User: The target is a head decoration protein from Lactobacillales.

Target sequence: MAKMGTVVTKGKNTKQILANATLYQAFGAQIKADGVTADSNGRKIIPAGTPVGGTASFLEDEMAELVVTNADGDAANTQGVLLYEIDVTAGTQNGTVLVFGFVNENRLDSALTVNAAAKTALENKVTFVKRNA

Starting binder: HSPEQQFQIRLVREFLAELRAILARQEAKLAAAEGAGDEEKAARTRRLIRRLRKLIRNLEQQLQDLMQ

Computed backbone of the complex, before any changes:
Amino acid sequence: MAKMGTVVTKGKNTKQILANATLYQAFGAQIKADGVTADSNGRKIIPAGTPVGGTASFLEDEMAELVVTNADGDAANTQGVLLYEIDVTAGTQNGTVLVFGFVNENRLDSALTVNAAAKTALENKVTFVKRNA
Amino acid sequence: HSPEQQFQIRLVREFLAELRAILARQEAKLAAAEGAGDEEKAARTRRLIRRLRKLIRNLEQQLQDLMQ
């Protein structure tokens, strides 16, 4: 008996982390599973608000694929944050990358701490605020 | 405009200026690729220019909405 099975986690919510639902810009990009730690169920989940980027600018290089950049060694390469959670257990997946806008930190997953250097890399593009959740 | 709206307007204008500079670089890159006959690079650059132009148009509309 084969285990059927793709766990497809459909990101349902369209704009939950946004502090301003009408003033933002986001693009699709390929997000690699590199460096993503599997959870206790074997799933590699990247929560909404997670910094992503790489050494190639995805606004200047059509072929750029992005990775999570929330670790100290990578954070300066941040080019945006995921607008929605994605599941990269099977490998590289499409993600929606917020490149301009306002994020309400109080709506982020409680386990996600956005790296300070990633916030600095996003200065004047993605602004992090704390508002009532 | 409130201080918050003035801040948002400033950020949008600054990002627009950056995107226009990026677009100009991509247009120069495209001309060079076309002149060299590098069609793979030209095709990639054209797709990126289309993306940048859409982003710029969307932000210009958002700026207009903020200023009303």
């Amino acid at each position: 008996m084969a285990k059927m099975g793709t766990v497809v986690t459909k990101g349902k919510n369209t704009k939950q982390i946004l502090a301003n639902a009408t003033l933002y810009q986001a693009f699709g990009a390929q997000i690699k599973a590199d460096g993503v730690t599997a959870d206790s169920n074997g799933r590699k989940i990247i929560p909404a608000g997670t910094p992503v980027g790489g050494t190639a600018s995805f606004l200047e290089d059509e072929m750029a694929e992005l990775v999570v950049t929330n670790a100290d060694g990578d954070a300066a390469n941040t080019q945006g944050v995921l607008l929605y959670e994605i599941d990269v257990t099977a490998g590289t997946q499409n993600g929606t990358v917020l490149v301009f806008g306002f994020v309400n930190e109080n709506r982020l997953d409680s386990a996600l701490t956005v790296n300070a250097a990633a916030k600095t890399a996003l200065e004047n593009k993605v602004t992090f605020v704390k508002r009532n959740a | 405009h409130s201080p918050e709206q003035q801040f948002q307007i400033r950020l949008v204008r600054e990002f627009l200026a950056e995107l226009r500079a990026i677009l100009a670089r991509q247009e120069a890159k495209l001309a060079a690729a076309e002149g060299a006959g590098d069609e793979e690079k030209a095709a990639r650059t054209r797709r990126l220019i289309r993306r940048l132009r859409k982003l710029i148009r969307n932000l210009e509309q958002q700026l207009q909405d903020l200023m009303q």

Expert: Every structure and binding effect discussed here is a prediction, and none has been measured.

User: What do the binder edits F7Y and L48V do?

Expert: They give a predicted gain, and this variant becomes the working design. Tyr7, in the first helix, only grazes target Phe102 and Thr127. In the second helix, the shorter Val48 keeps Leu48's contact with target Glu60 but loses target Leu59. These contacts do not explain the gain.

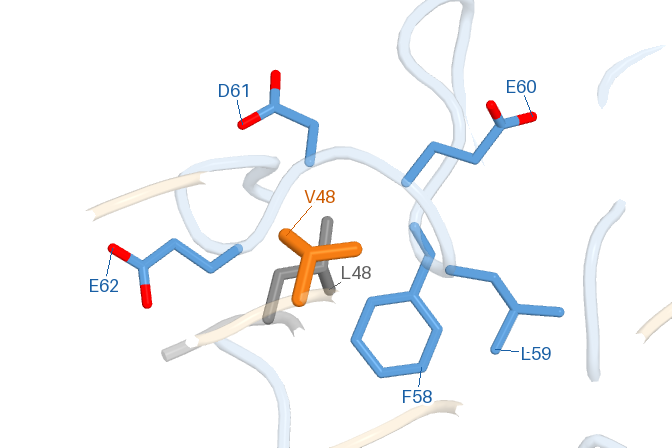
L48V beside target Leu59 and Glu60, with the old side chain gray, the new one orange and target residues blue. Only one of the repeated predictions is pictured each time, with dashes for its possible hydrogen bonds; some don't hold up in repeat predictions, and the text doesn't count them.

User: What about V48L, I49A and L55M?

Expert: Predicted binding is improved, so all three are carried forward. The restored Leu48 reaches target Phe27, Leu59, Glu60 and Asp61. Met55 keeps Leu55's contacts with target Gln25 and Phe27 and adds Val99, while position 49 has no steady contact either way. Fuller hydrophobic packing may help, though no edit is isolated.

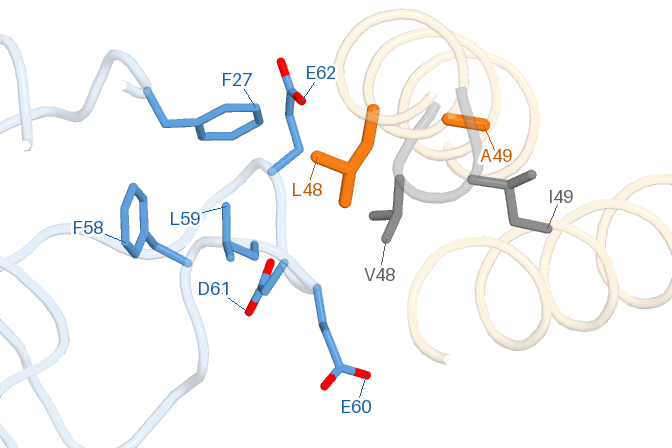
V48L and I49A, with target Phe27 and the Phe58 to Glu62 loop.

User: How does the variant with L11V, L48M and M55L fare?

Expert: It shows a predicted loss. The smaller Val11 loses target Phe102, Met48 trades target Phe27 and Asp61 for Glu62, and Leu55 loses target Val99. Each gives up a hydrophobic partner, which may outweigh new hydrogen bonds from binder Tyr7.

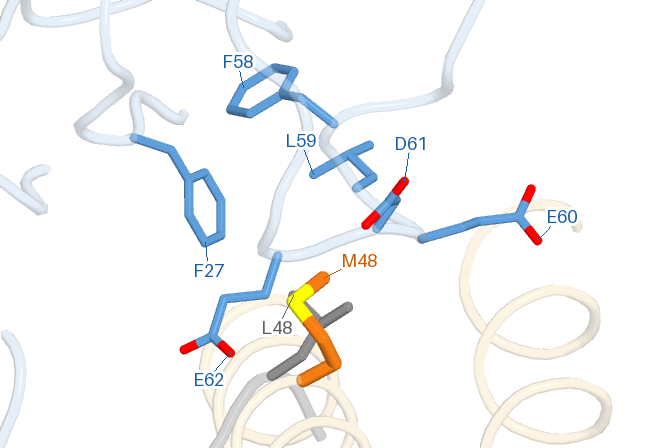
L48M, with target Phe27, Leu59, Glu60 and Glu62.

User: And R25K with L59H?

Expert: Predicted binding is reduced. Lys25 preserves Arg25's salt bridge to target Glu60. His59, like the leucine it replaces, lies against target Gln25 and Phe100, and it adds a hydrogen bond to that glutamine. A polar ring may suit this partly hydrophobic spot less well, but binder Leu48 and Lys29 also lose contacts.

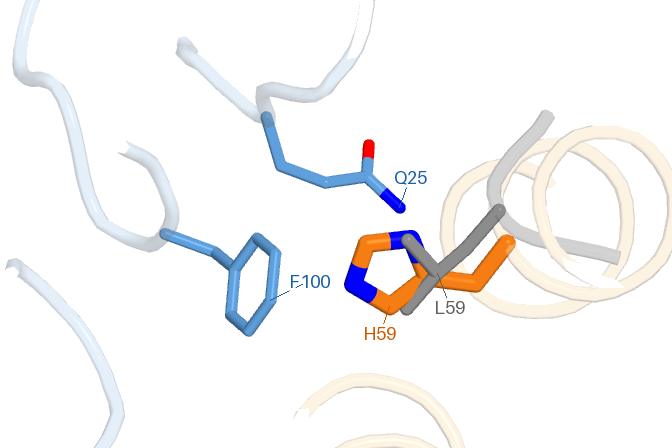
L59H beside target Gln25 and Phe100.

User: What happens with L48F, L52W and Q62M?

Expert: The result is a large predicted loss. Trp52 gains contact with target Phe27 and Leu59, while Phe48 loses target Phe27. Met62 still touches target Leu23 but cannot replace Gln62's hydrogen bonds to target Gln25 and the Tyr24 backbone. Those missing bonds, or crowding between the two new rings, could be responsible.

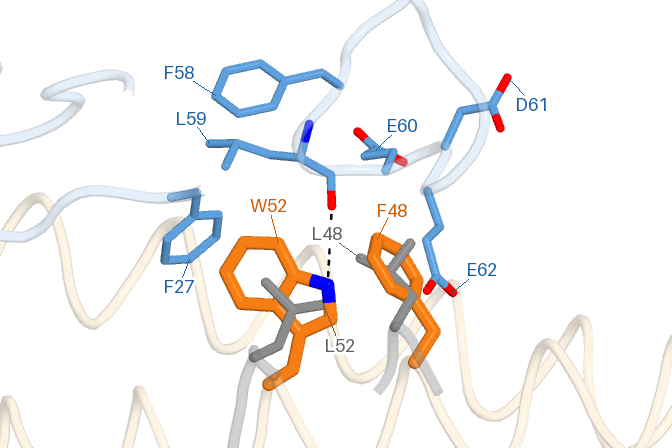
L48F and L52W, with target Phe27 and the Phe58 to Glu62 loop.

User: What do Q26P and N58L do?

Expert: Predicted binding is greatly reduced. Pro26 loses Gln26's contact with target Glu60, while position 58 only skims target Gln25 before and after. Proline lacks the backbone NH that a helix needs, so it may distort the first helix. Consistent with that, nearby binder Lys29 loses its hydrogen bond to the target Glu60 backbone.

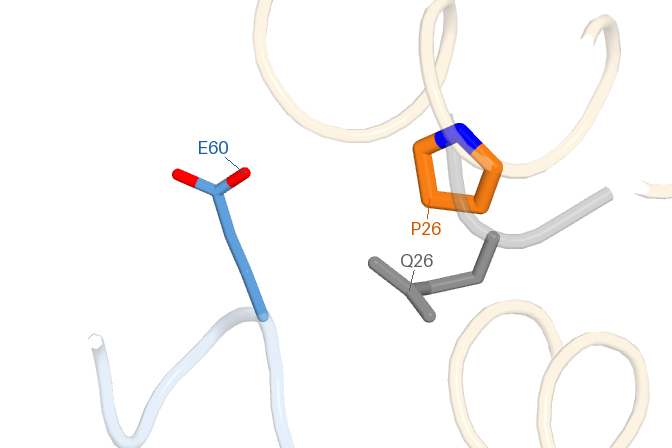
Q26P beside target Glu60.

User: How about R51T and L59N?

Expert: Together they bring a predicted loss. Arg51 lies against target Phe27, hydrogen-bonds to the Gly28 backbone and forms a salt bridge with Glu62. The short, neutral Thr51 touches target Met4 and Phe27 but makes neither polar link. Asn59 loses target Phe100 and hardly meets Gln25. Either edit could account for the drop.

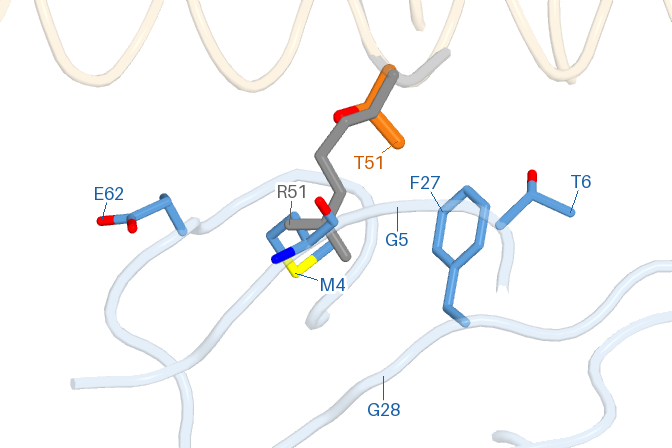
R51T, with target Met4, Phe27, Gly28 and Glu62.

User: What is the effect of E4L and E14N?

Expert: Predicted binding is essentially unchanged, and the working design stays as it is. Leu4 gives up Glu4's salt bridge to target Arg131, and Asn14 loses a faint contact with target Asn124. Both appear dispensable, perhaps because water competes for exposed polar groups.

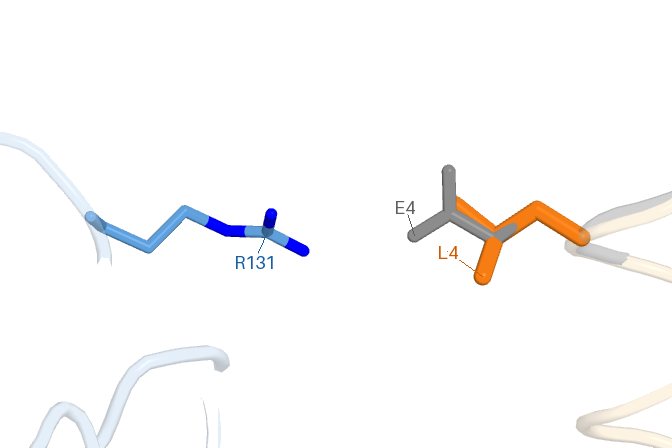
E4L beside target Arg131.

User: And the variant with L48R, L59H and Q62I?

Expert: It suffers a large predicted loss. The binder cannot be placed reliably, so its new contacts are unknown. The edits replace two interface leucines with charged or polar residues and remove binder Gln62's hydrogen-bonding amide, any of which might undermine the fit.

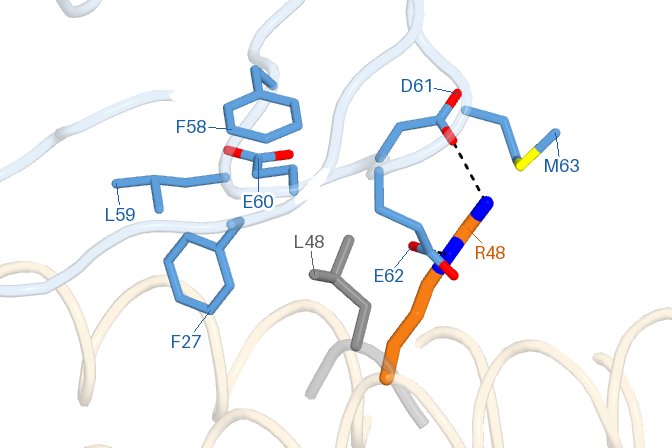
L48R, with target Phe27 and the Phe58 to Met63 loop.

User: What comes of E4I with Q26W?

Expert: Predicted binding is sharply reduced. Ile4 loses the salt bridge to target Arg131, but so did Leu4 without evident cost, which casts suspicion on Trp26. It still touches target Glu60, yet its bulk may disturb the fit along that loop: binder Lys29 loses its hydrogen bond there, and binder Arg44 loses target Met63.

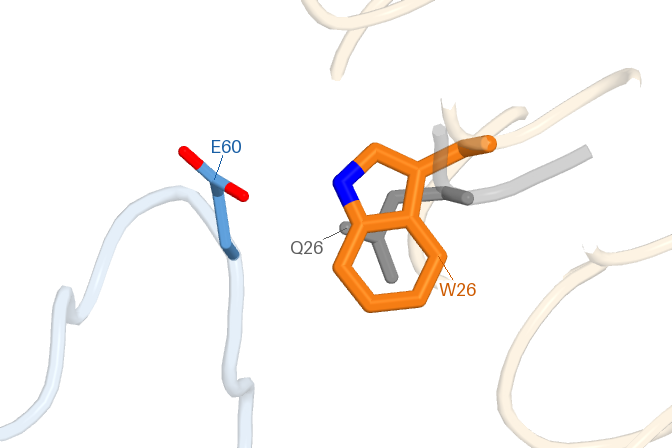
Q26W beside target Glu60.

User: What does V12I do alone?

Expert: This edit causes a predicted loss. Ile12 keeps Val12's contact with target Phe100 and adds Leu23. However, binder Leu66 loses target Leu23, and binder Gln62 exchanges its hydrogen bonds to target Tyr24 and Gln25 for one to the Thr22 backbone. The extra carbon may nudge the second helix out of place.

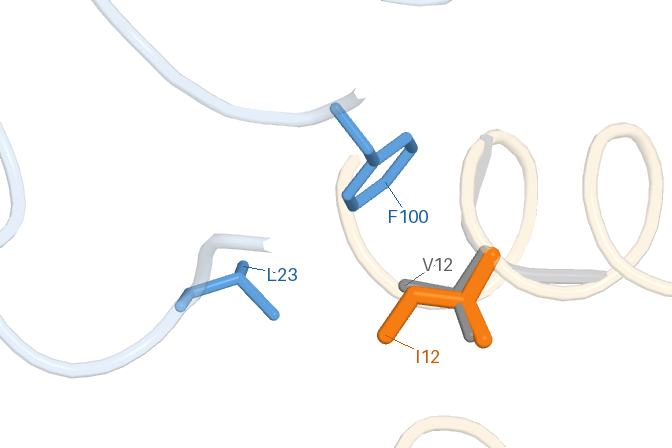
V12I, with target Leu23 and Phe100.

User: And V12A?

Expert: Here there is a predicted gain, making this the working design. Ala12 touches both target Leu23 and Phe100 despite its size. Binder Gln8 trades target Leu23 for a hydrogen bond to Asn20, while binder Leu59 loses target Phe100. Alanine ahead of valine, and valine ahead of isoleucine, suggests a tight space. Alanine also favors helices more than either.

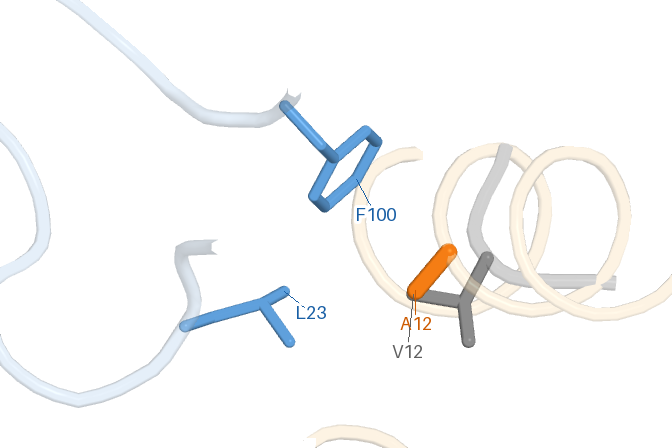
V12A, with target Leu23 and Phe100.

User: What about K29R and L48F?

Expert: Predicted binding stays about level, so neither is kept. Arg29 retains the hydrogen bond to the target Glu60 backbone and adds a salt bridge to Glu62. Phe48 covers much the same surface as leucine, this time including target Phe27. A ring seems tolerable here, pointing toward L52W or Q62M in the earlier variant containing Phe48.

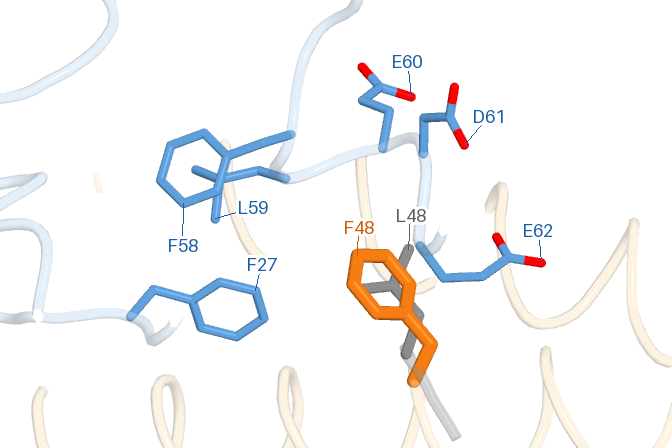
L48F, with target Phe27, Leu59, Glu60 and Glu62.

User: How do E4L, Y7F and Q8W turn out?

Expert: Predicted binding is reduced. Leu4 again loses target Arg131, and Phe7 loses a marginal contact with target Asn124. Trp8 lies against target Leu23 and Phe102 but forfeits Gln8's hydrogen bond to Asn20. Binder Ala12 and Leu66 both lose target Leu23, so the large ring may be displacing them.

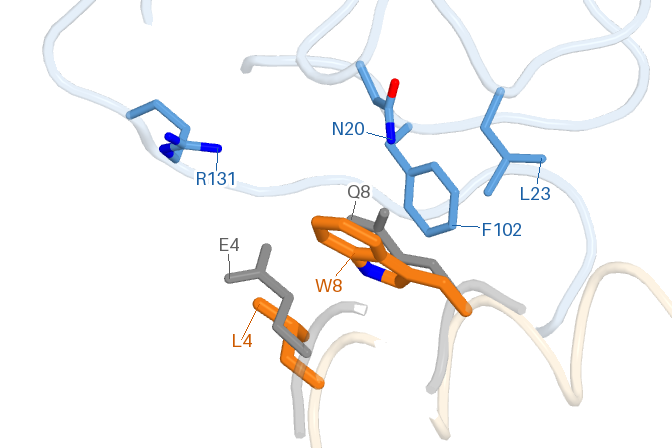
Q8W and E4L, with target Asn20, Leu23, Phe102 and Arg131.

User: What happens with H1P, A49I and M55L?

Expert: There is no clear change in predicted binding, and the working design stands. Positions 1 and 49 make no steady target contact before or after. Leu55 loses target Val99 but keeps Gln25 and Phe27. Since reversing I49A and L55M appears to cost little, restoring binder Leu48 may have mattered most in their shared gain.

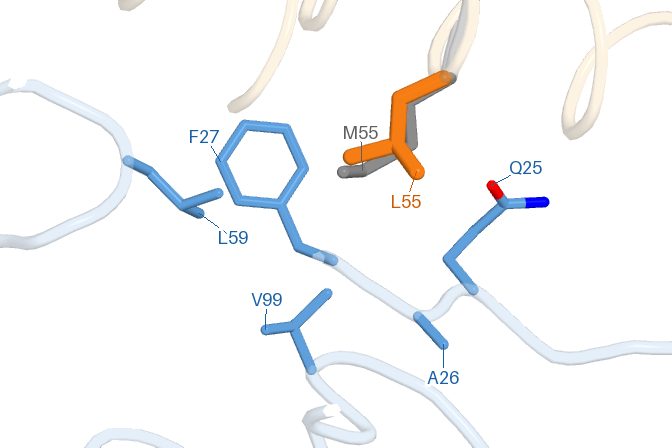
M55L, with target Gln25, Phe27 and Val99.

User: And L11I, F15W and E18H?

Expert: They lead to a predicted loss. Ile11 loses target Phe100, and His18 gives up Glu18's salt bridge to target Lys125. Trp15 keeps most of Phe15's packing, reaches target Leu59 and hydrogen-bonds to Gln25, but binder Leu48 loses target Phe27 and Leu59. The added contacts apparently fail to make up for the missing ones.

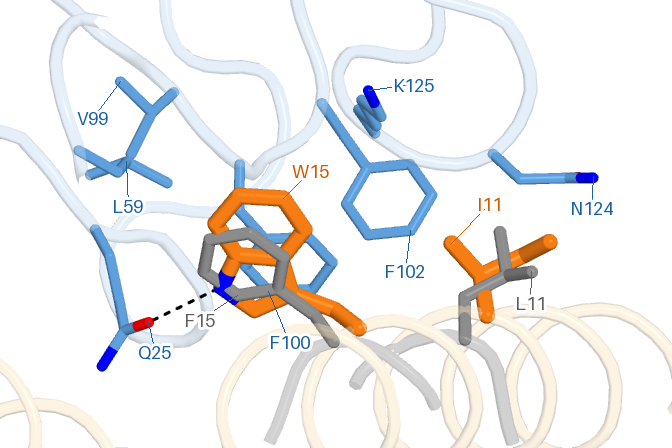
F15W and L11I, with target Gln25, Val99, Phe100, Phe102 and Lys125.

User: What do E4R, F15I and Q62L do?

Expert: The predicted loss is large. Arg4 puts a positive charge near target Arg131, replacing attraction with repulsion. Ile15 keeps only target Phe100, whereas Phe15 also spans Gln25, Val99 and Lys125. Leu62 touches target Thr22 and Leu23 but lacks glutamine's hydrogen bonds. All three could contribute.

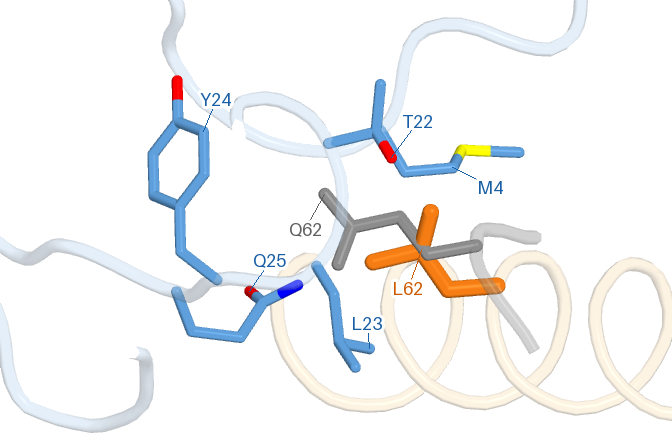
Q62L, with target Thr22, Leu23, Tyr24 and Gln25.

User: Which design is best overall?

Expert: It is the working design reached with V12A, which differs from the start by F7Y, V12A, I49A and L55M. Its predicted binding is greatly improved, and its interface is modelled with confidence.

Final binder: HSPEQQYQIRLAREFLAELRAILARQEAKLAAAEGAGDEEKAARTRRLARRLRKMIRNLEQQLQDLMQ

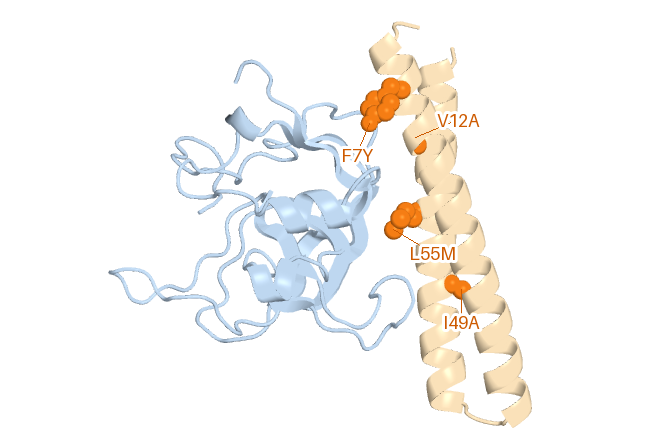
The final complex, with the target pale blue, the binder pale orange and side chains that differ from the start as orange spheres.

User: What does this target want from a binder?

Expert: The predictions favor hydrophobic coverage of the target's strands, supported by polar links to its loops. On the first helix, they favor Leu11 and Phe15 over the target's Val99, Phe100 and Phe102 patch, with a small residue at 12, the only position isolated by single edits. On the second, they favor leucine or phenylalanine at 48 and methionine or leucine at 55 against target Phe27, plus leucine at 59.

Among polar residues, they favor binder Gln62 bonding to target Tyr24 and Gln25, since every variant replacing it shows a large predicted loss. Binder Arg25, Lys29, Arg47 and Arg51 complement the acidic target Glu60 and Glu62, and binder Glu18 pairs with target Lys125. The salt bridge from binder Glu4 seems optional.

The predictions argue against added bulk at binder position 12. Less certainly, because these edits come in combinations, they also disfavor proline or tryptophan at 26, tryptophan at 8, polar residues at 59 and a positive charge facing target Arg131.